User: What surface does this nanobody cover on its target, tRNA (guanine-N(7)-)-methyltransferase from Lachnospiraceae?

Target: MRLRHIPGCEDFVAGSTSVVHSPEQYQGRWSQFFGNTHPIELEIGMGKGQFIRELSRRRPEVNFLGLERYETVLMKAIQRKEREEAELPEYLRRRNLYFLCEDARRLPELFSEGEISKLYLNFSDPWPKASHAPRRLTSPAFMKLYDIVLAAAGQVEFKTDNQALFAWSLEAIPEAGWELRYVTHDLHAEPEAADNVMTEYEEKFSAKGQKICKLIAVRKSRKAYNKEDHDGKAAF

Starting nanobody: QVQLQESGGGLVQAGGSLRLSCAASGSTSSILLMGWYRQAPGKQREFVAISFGDFTFYAGSVKGRFTISRDNAKNTVYLQMNSLEPEDTAVYYCNVQSGAREYWGQGTQVTVSA

Backbone model:
């Protein structure tokens, strides 16, 4: 998606209490930020935040962080969140959703090992040239970063309408040491579509007949090192 | 296809230092991520250090003691391990991503005696 700069968006984001500023200070301490020990779930590239706002409403027992790199997009997400909150009495306003204005390559600086319970990738950039494959959010490089920050039972959920990106990801994710727990090439035709929370993009393009692909990845079980097997049988 | 050659492991006393090297050869033009993992007896493999573009990351247990560096002209990644402790004893594995594929070294033993 190409974005035009909106004047004042940097100041708007910098002044927002919906954004966690200097988030690296909370690495290993996110429970202190939220004031509870609820699981933390993260959306990377959240857009205007429809998906994560709806999740946070449905699941008050979970803390949510939405990561967006672009201040222009993040400003719109903030405005949507605050507009929705203004329609509620103060005692119904939630404190389980905040935003990060950050590059996803920083994840291990923002979170300690195992601090994220689930990660969502919704309609990420496909980077169609083969030389740009490492930039894809399902690339082995990014999957390594997710492996660092995800809890042992944590999952990566990936949705896209891009068939080539999805096919590529189905090969790349297992190569990176992950297991595909769920795969569909037409999410809205599946029984679990009843529980699917849609992004704004997803609503628009599924209404036009685009098929939405989804997968869920978990880490493969790894064998514990056995000293007697070291030379010939170390597993990865 | 990428081949990895690791070196630099061995036996060292607590408080000592070692430097691991991992040279990548073959189809290396697309290497972006290089790093180190380790696996101690009876434990799962764990991340040690990663170099990814301009970013470097360290496991909490090694931060401040270990330094990852790269020589891109030689497609070689190094792990300088200082102030070694017995808990650092493990097989250390080089890890490289080239394009869409991931590669692992055969591992080198590091043993830290008390």
């Amino acid at each position: 998606m190409r974005l035009r700069h909106i004047p004042g968006c940097e100041d708007f984001v910098a002044g927002s209490t919906s954004v966690v500023h200097s988030p690296e200070q909370y690495q290993g301490r996110w429970s202190q930020f939220f004031g509870n020990t609820h699981p933390i779930e993260l959306e990377i590239g959240m857009g205007k935040g429809q998906f994560i706002r709806e999740l946070s409403r449905r699941r008050p027992e979970v803390n949510f962080l939405g990561l967006e790199r672009y201040e222009t997009v993040l400003m719109k997400a903030i405005q949507r969140k605050e507009r929705e909150e203004a329609e509620l009495p103060e005692y119904l306003r939630r404190r389980n959703l905040y935003f990060l204005c950050e590059d996803a390559r920083r994840l291990p600086e923002l979170f300690s090992e195992g601090e994220i319970s689930k990660l969502y990738l919704n309609f990420s950039d496909p980077w169609p040239k083969a030389s740009h494959a490492p930039r894809r959010l399902t690339s082995p490089a990014f999957m390594k970063l997710y492996d660092i920050v995800l809890a042992a039972a944590g999952q990566v959920e990936f949705k896209t309408d891009n068939q080539a990106l999805f096919a590529w990801s189905l090969e790349a994710i297992p190569e990176a040491g992950w297991e595909l727990r769920y795969v569909t090439h037409d999410l809205h035709a599946e029984p679990e579509a009843a529980d699917n929370v849609m992004t704004e993009y997803e609503e628009k393009f599924s209404a036009k007949g685009q098929k939405i692909c989804k997968l869920i990845a978990v880490r493969k079980s790894r064998k514990a090192y056995n000293k007697e097997d070291h030379d010939g049988k170390a597993a990865f | 296809q990428v081949q990895l050659q690791e070196s630099g492991g061995g036996l060292v006393q607590a408080g000592g230092s070692l430097r691991l090297s991992c040279a990548a050869s073959g189809s290396t033009s697309s290497i972006l991520l290089m790093g180190w993992y380790r696996q101690a007896p009876g434990k799962q493999r764990e991340f040690v250090a990663i170099s990814f573009g301009d970013f470097t990351f360290y496991a909490g247990s090694v931060k401040g003691r270990f330094t990852i560096s790269r020589d891109n002209a030689k497609n070689t990644v190094y792990l300088q391990m200082n102030s070694l402790e017995p808990e650092d004893t493990a097989v250390y594995y080089c890890n490289v991503q080239s394009g869409a594929r991931e590669y692992w070294g055969q591992g080198t033993q590091v043993t830290v005696s008390a």

Advisor: It covers a mostly helical face, where the target's nonpolar Pro140, Ala141, Leu145 and Ile148 lie among charged Arg105, Glu109, Lys144 and Glu175. Its framework also reaches the target's C-terminal tail. Numbering is sequential along each chain. All structures here, and all verdicts on binding, are computed rather than measured. Each round is compared with the working design, the best so far.

User: What about arginine in place of Phe57 and valine in place of Ala59, in CDR2?

Advisor: Computed binding goes down. Phe57 rests against the target's Pro108, Glu109 and Leu145, while Ala59 grazes Glu113. The variant cannot be placed reliably. Trading a ring for a charge may spoil nonpolar packing, though either substitution could be responsible.

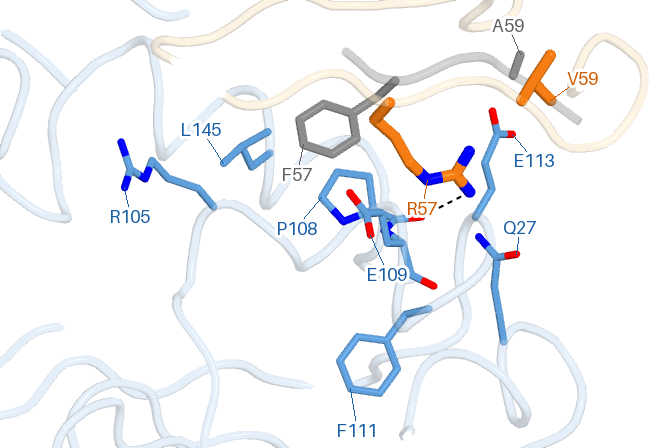
Arginine at 57 and valine at 59 near target Pro108, Glu113 and Leu145, with old side chains gray, new ones orange and target residues blue. In every panel, a dashed line is a polar contact in that particular model; the text counts only contacts that most of the models share.

User: And tyrosine in place of Ala59, alone?

Advisor: It underperforms in silico. Alanine only brushes the target's Glu113, and no dependable pose emerges with tyrosine. There may be too little room for a large ring.

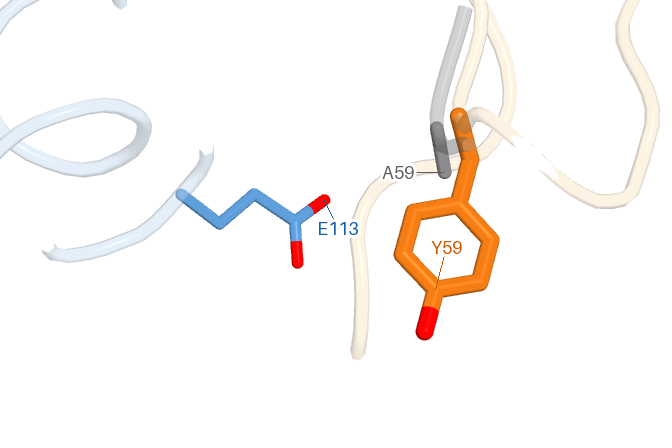
Tyrosine in place of Ala59, beside target Glu113.

User: How about tyrosine in place of Leu33, tryptophan in place of Phe55 and aspartate in place of Glu102?

Advisor: This variant is less likely to bind, by the model. Leu33 in CDR1 contacts target Ala141 and Lys144, Phe55 in CDR2 lies against target Arg105 and Arg106, and Glu102 in CDR3 forms a salt bridge with that lysine. The new arrangement is uncertain, but larger rings could crowd the interface, and the shorter aspartate might miss its partner.

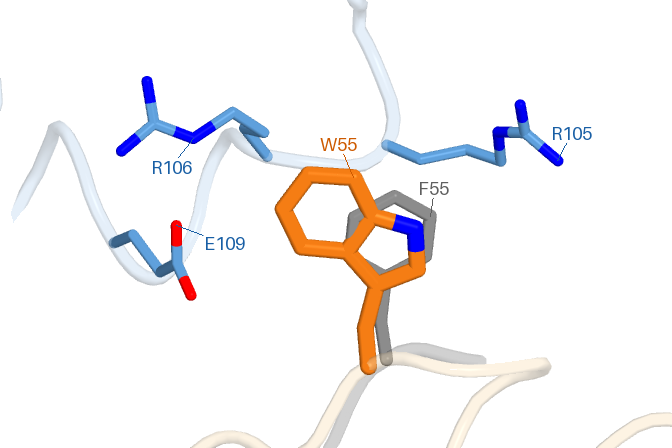
Tryptophan in place of Phe55, with target Arg105, Arg106 and Glu109.

User: Tryptophan in place of Leu33, with glutamine in place of Asn95?

Advisor: The pair is predicted to impair binding. Leu33 packs against the target's Lys144, which Asn95 in CDR3 just reaches. Enlarging both might crowd that lysine, although there is no trustworthy pose to confirm it.

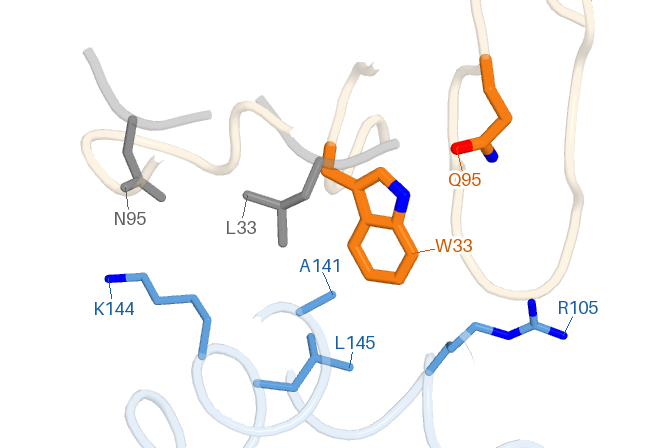
Tryptophan at 33 and glutamine at 95, near target Ala141 and Lys144.

User: What of leucine in place of Phe52, tyrosine in place of Phe55 and aspartate in place of Arg101?

Advisor: Computed binding drops. Phe52 in CDR2 nestles among the target's Arg105, Ala141, Phe142 and Leu145, with Phe55 sharing that arginine. Arg101 in CDR3 makes a salt bridge to target Glu175. The variant's placement is unresolved; losing a ring and turning attraction into repulsion are both plausible costs.

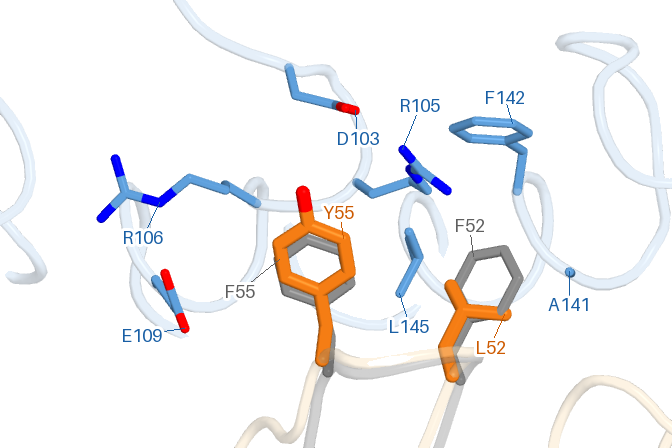
Leucine at 52 and tyrosine at 55, with target Arg105, Arg106 and Leu145.

User: Isoleucine in place of Leu33 and phenylalanine in place of Gln97?

Advisor: Together they underperform in silico. Both original residues touch the target's Ala141, and Gln97 in CDR3 also meets target Pro140. A rigid ring or an earlier branch may fit poorly against this helix, but the model settles on no clear pose.

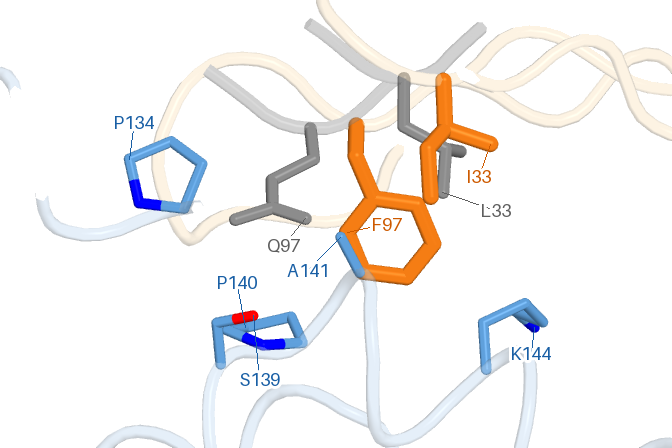
Phenylalanine at 97 and isoleucine at 33, near target Pro140, Ala141 and Lys144.

User: What happens with aspartate in place of Ile50, tyrosine in place of Thr56 and glutamate in place of Asn95?

Advisor: Predicted binding falls, so the starting nanobody remains the working design. Ile50 and Thr56 in CDR2, along with Asn95, lightly touch the target's Ile148, Glu109 and Lys144, respectively. No reliable new contacts emerge, though a carboxylate beside that nonpolar isoleucine could be costly.

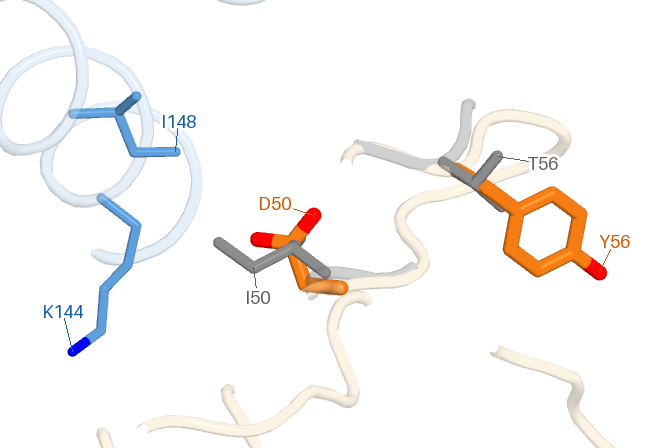
Aspartate at 50 and tyrosine at 56, overlaid on the working design's pose, with target Lys144 and Ile148.

User: And glutamate in place of Leu32, in CDR1?

Advisor: Computed binding goes up, and this becomes the working design. Leucine only grazes the target's Pro134, whereas glutamate packs against it, and the nanobody shifts position. Glutamate's methylene groups may lie on the proline while its charge stays in water, though the shift could also contribute.

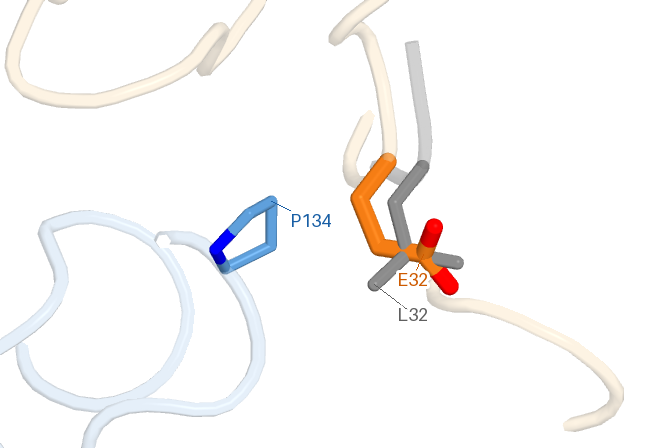
Glutamate in place of Leu32, beside target Pro134.

User: How about tyrosine in place of Leu33, tryptophan in place of Phe52 and aspartate in place of Gly99?

Advisor: By the model, this is far less likely to bind. Leu33 and Phe52 both press on the target's Ala141, while Gly99 in CDR3 skims target Ala133, Pro140 and Trp168. Two larger side chains might compete for space, but without a credible pose the aspartate cannot be ruled out.

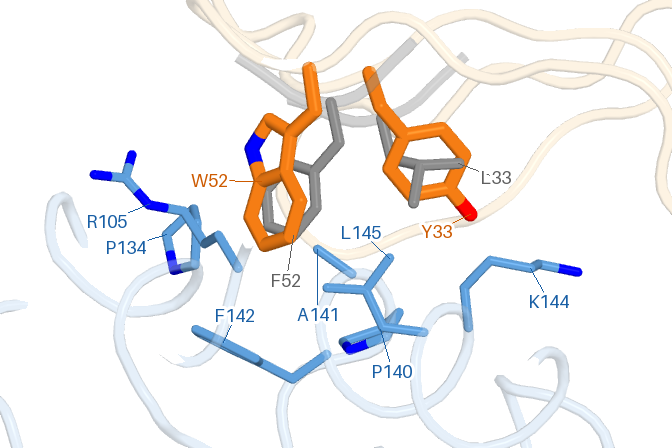
Tryptophan at 52 and tyrosine at 33, with target Arg105, Ala141 and Leu145.

User: Isoleucine in place of Leu33, with threonine in place of Gly99?

Advisor: This outperforms the working design by a wide margin in silico, and both substitutions carry forward. Ile33 reaches the target's Ala141 and Lys144, where leucine in the preceding pose packs only against the alanine. Thr99 supplies a side chain that meets target Pro134.

The nanobody moves again. Its Asn95 and Lys63 gain hydrogen bonds to target Lys144 and Gln27, respectively, while its Phe52, Phe57 and Gln97 lose some packing. Filling the space beside the proline may help, but neither substitution is isolated.

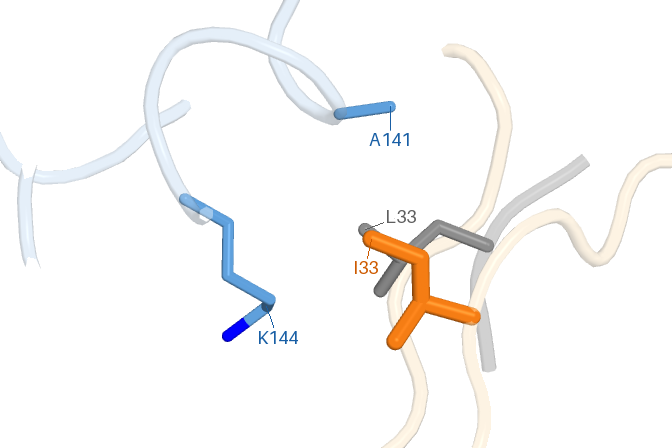
Isoleucine in place of Leu33, with target Ala141 and Lys144.

User: What about leucine in place of Ile33, valine in place of Gln97 and isoleucine in place of Ala100?

Advisor: They are predicted to improve binding, and all three enter the working design. Leu33 keeps isoleucine's partners. Val97 retains glutamine's packing against target Pro140 and Lys144 and adds Ala141. Ile100 in CDR3 stays loosely engaged, brushing target Trp168 and Ala172 as well as Pro140 and Glu175.

Elsewhere, the binder's Phe57 regains target Leu145, and the framework gains hydrogen bonds to the target's tail while losing the one to Gln27. Compact, nonpolar valine plausibly suits its patch, but the credit belongs to the set.

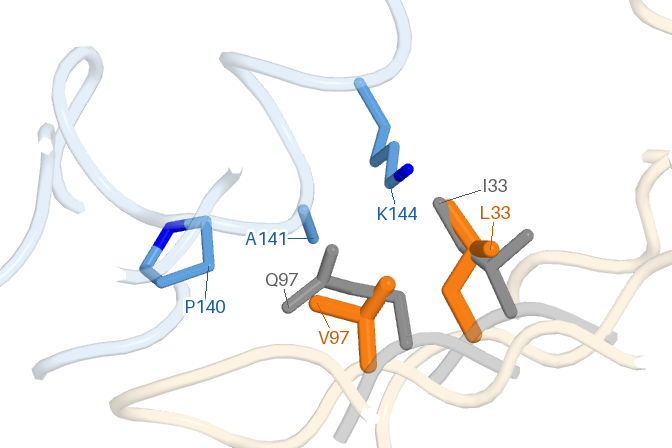
Valine at 97 and leucine at 33, near target Pro140, Ala141 and Lys144.

User: Methionine in place of Phe57?

Advisor: Computed binding goes down sharply. Phenylalanine spans the target's Pro108, Glu109 and Leu145; methionine keeps only Pro108 and picks up Arg106. Farther away, binder Asn95 and Glu102 lose hydrogen bonds to target Lys144 and Glu175, and binder Thr99 leaves target Ala133. The binder's Glu46 also approaches the like-charged target Glu113. The flat ring seems to help seat the whole interface.

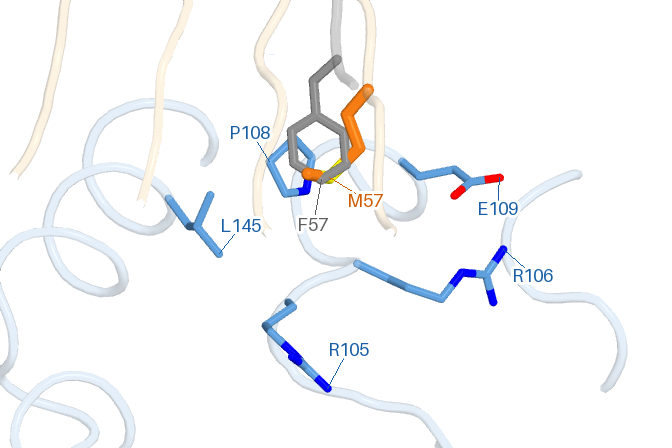
Methionine in place of Phe57, with target Arg106, Pro108, Glu109 and Leu145.

User: And leucine in place of Phe57, with glutamate in place of Ile100?

Advisor: The pair underperforms heavily in silico. Leu57 holds the target's Pro108 and Glu109 but misses Leu145, and Glu100 only skims target Pro140 and Glu175. The same distant contacts vanish as with methionine, suggesting that nonpolar character alone is insufficient at 57. An acid near Glu175 may add to the cost.

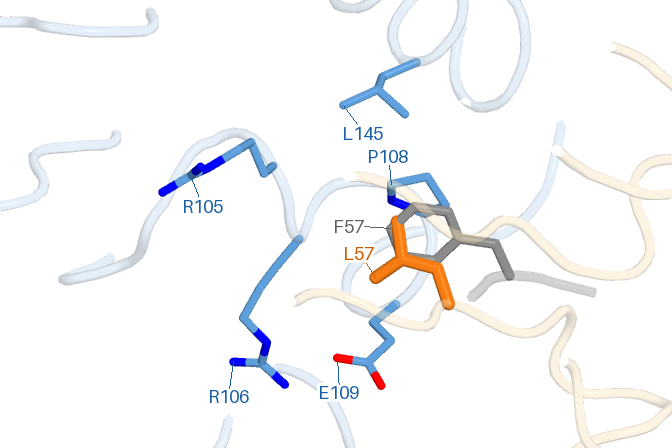
Leucine in place of Phe57, with target Pro108, Glu109 and Leu145.

User: Tyrosine in place of Leu33, with glutamate in place of both Phe52 and Ala59?

Advisor: That is predicted to impair binding severely. Leu33 and Phe52 cover the nonpolar patch around the target's Ala141, and Ala59 borders target Glu113. The variant has no convincing placement. It might bury one acid, set another beside a like charge and crowd position 33.

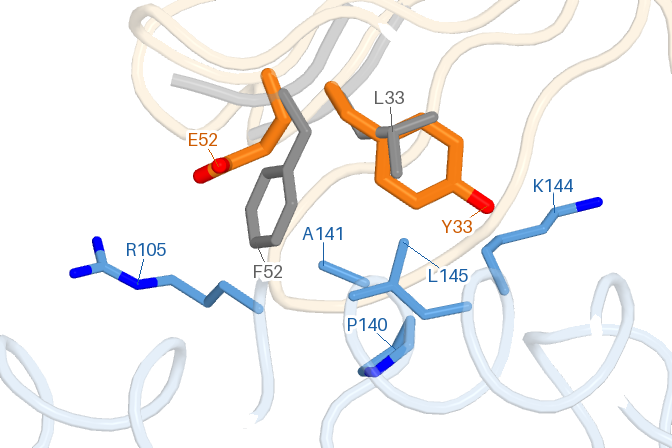
Glutamate at 52 and tyrosine at 33, overlaid on the working design's pose, near target Arg105, Ala141 and Leu145.

User: What of isoleucine in place of Phe55 and arginine in place of Ile100?

Advisor: The model makes this less likely to bind. Phe55 lies against the target's Arg105 and Arg106, whereas isoleucine scarcely reaches Arg105. Arg100 brushes target Glu171 and Glu175 without forming a salt bridge, and the binder's Leu33 and Thr99 lose some packing. Aromatic faces pair well with arginine, so the missing ring may matter, though the two effects cannot be separated.

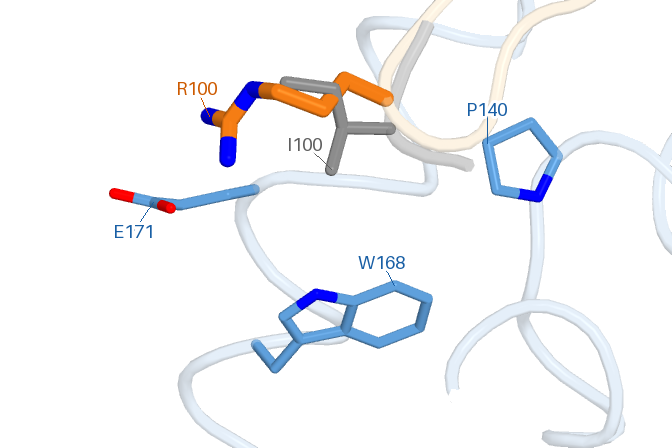
Arginine in place of Ile100, with target Pro140, Trp168 and Glu171.

User: Which design is best overall?

Advisor: The one from round eleven, carrying Glu32, Val97, Thr99 and Ile100, with Leu33 restored. It far outperforms the start in silico, and its interface is modelled with confidence.

Final nanobody: QVQLQESGGGLVQAGGSLRLSCAASGSTSSIELMGWYRQAPGKQREFVAISFGDFTFYAGSVKGRFTISRDNAKNTVYLQMNSLEPEDTAVYYCNVVSTIREYWGQGTQVTVSA

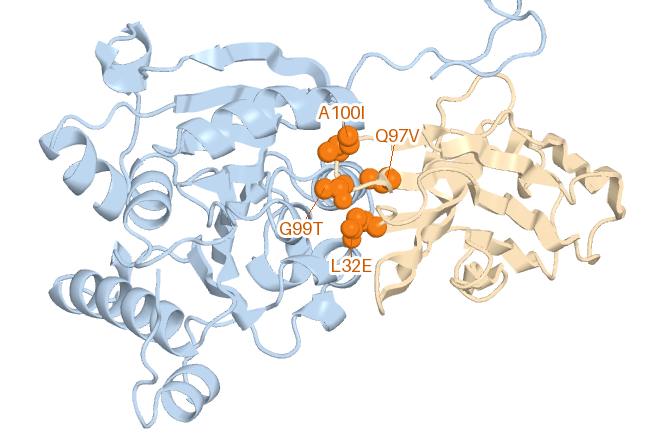
The final complex, with the target pale blue, the binder pale orange and side chains that differ from the start as orange spheres.

User: So what does this target want from a binder?

Advisor: The predictions favor phenylalanines at binder positions 52, 55 and 57, covering the target's Arg105, Arg106, Pro108 and Leu145. The evidence is clearest at 57, which is tested alone. Around target Pro140 and Ala141, they favor modest aliphatic side chains, such as Leu33 and Val97. The binder's Glu32 and Thr99 meet target Pro134, while its Ile100 makes only light contact.

The favored model also gives target Lys144 polar partners, a hydrogen bond from binder Asn95 and a salt bridge from Glu102, and keeps the framework against the target's tail.

The predictions disfavor methionine at 57 and tyrosine at 59. From combined substitutions only, they also argue against leucine or arginine at 57, aromatic rings at 33 or 97, acids at 50, 52 or 101, and either charge at 100.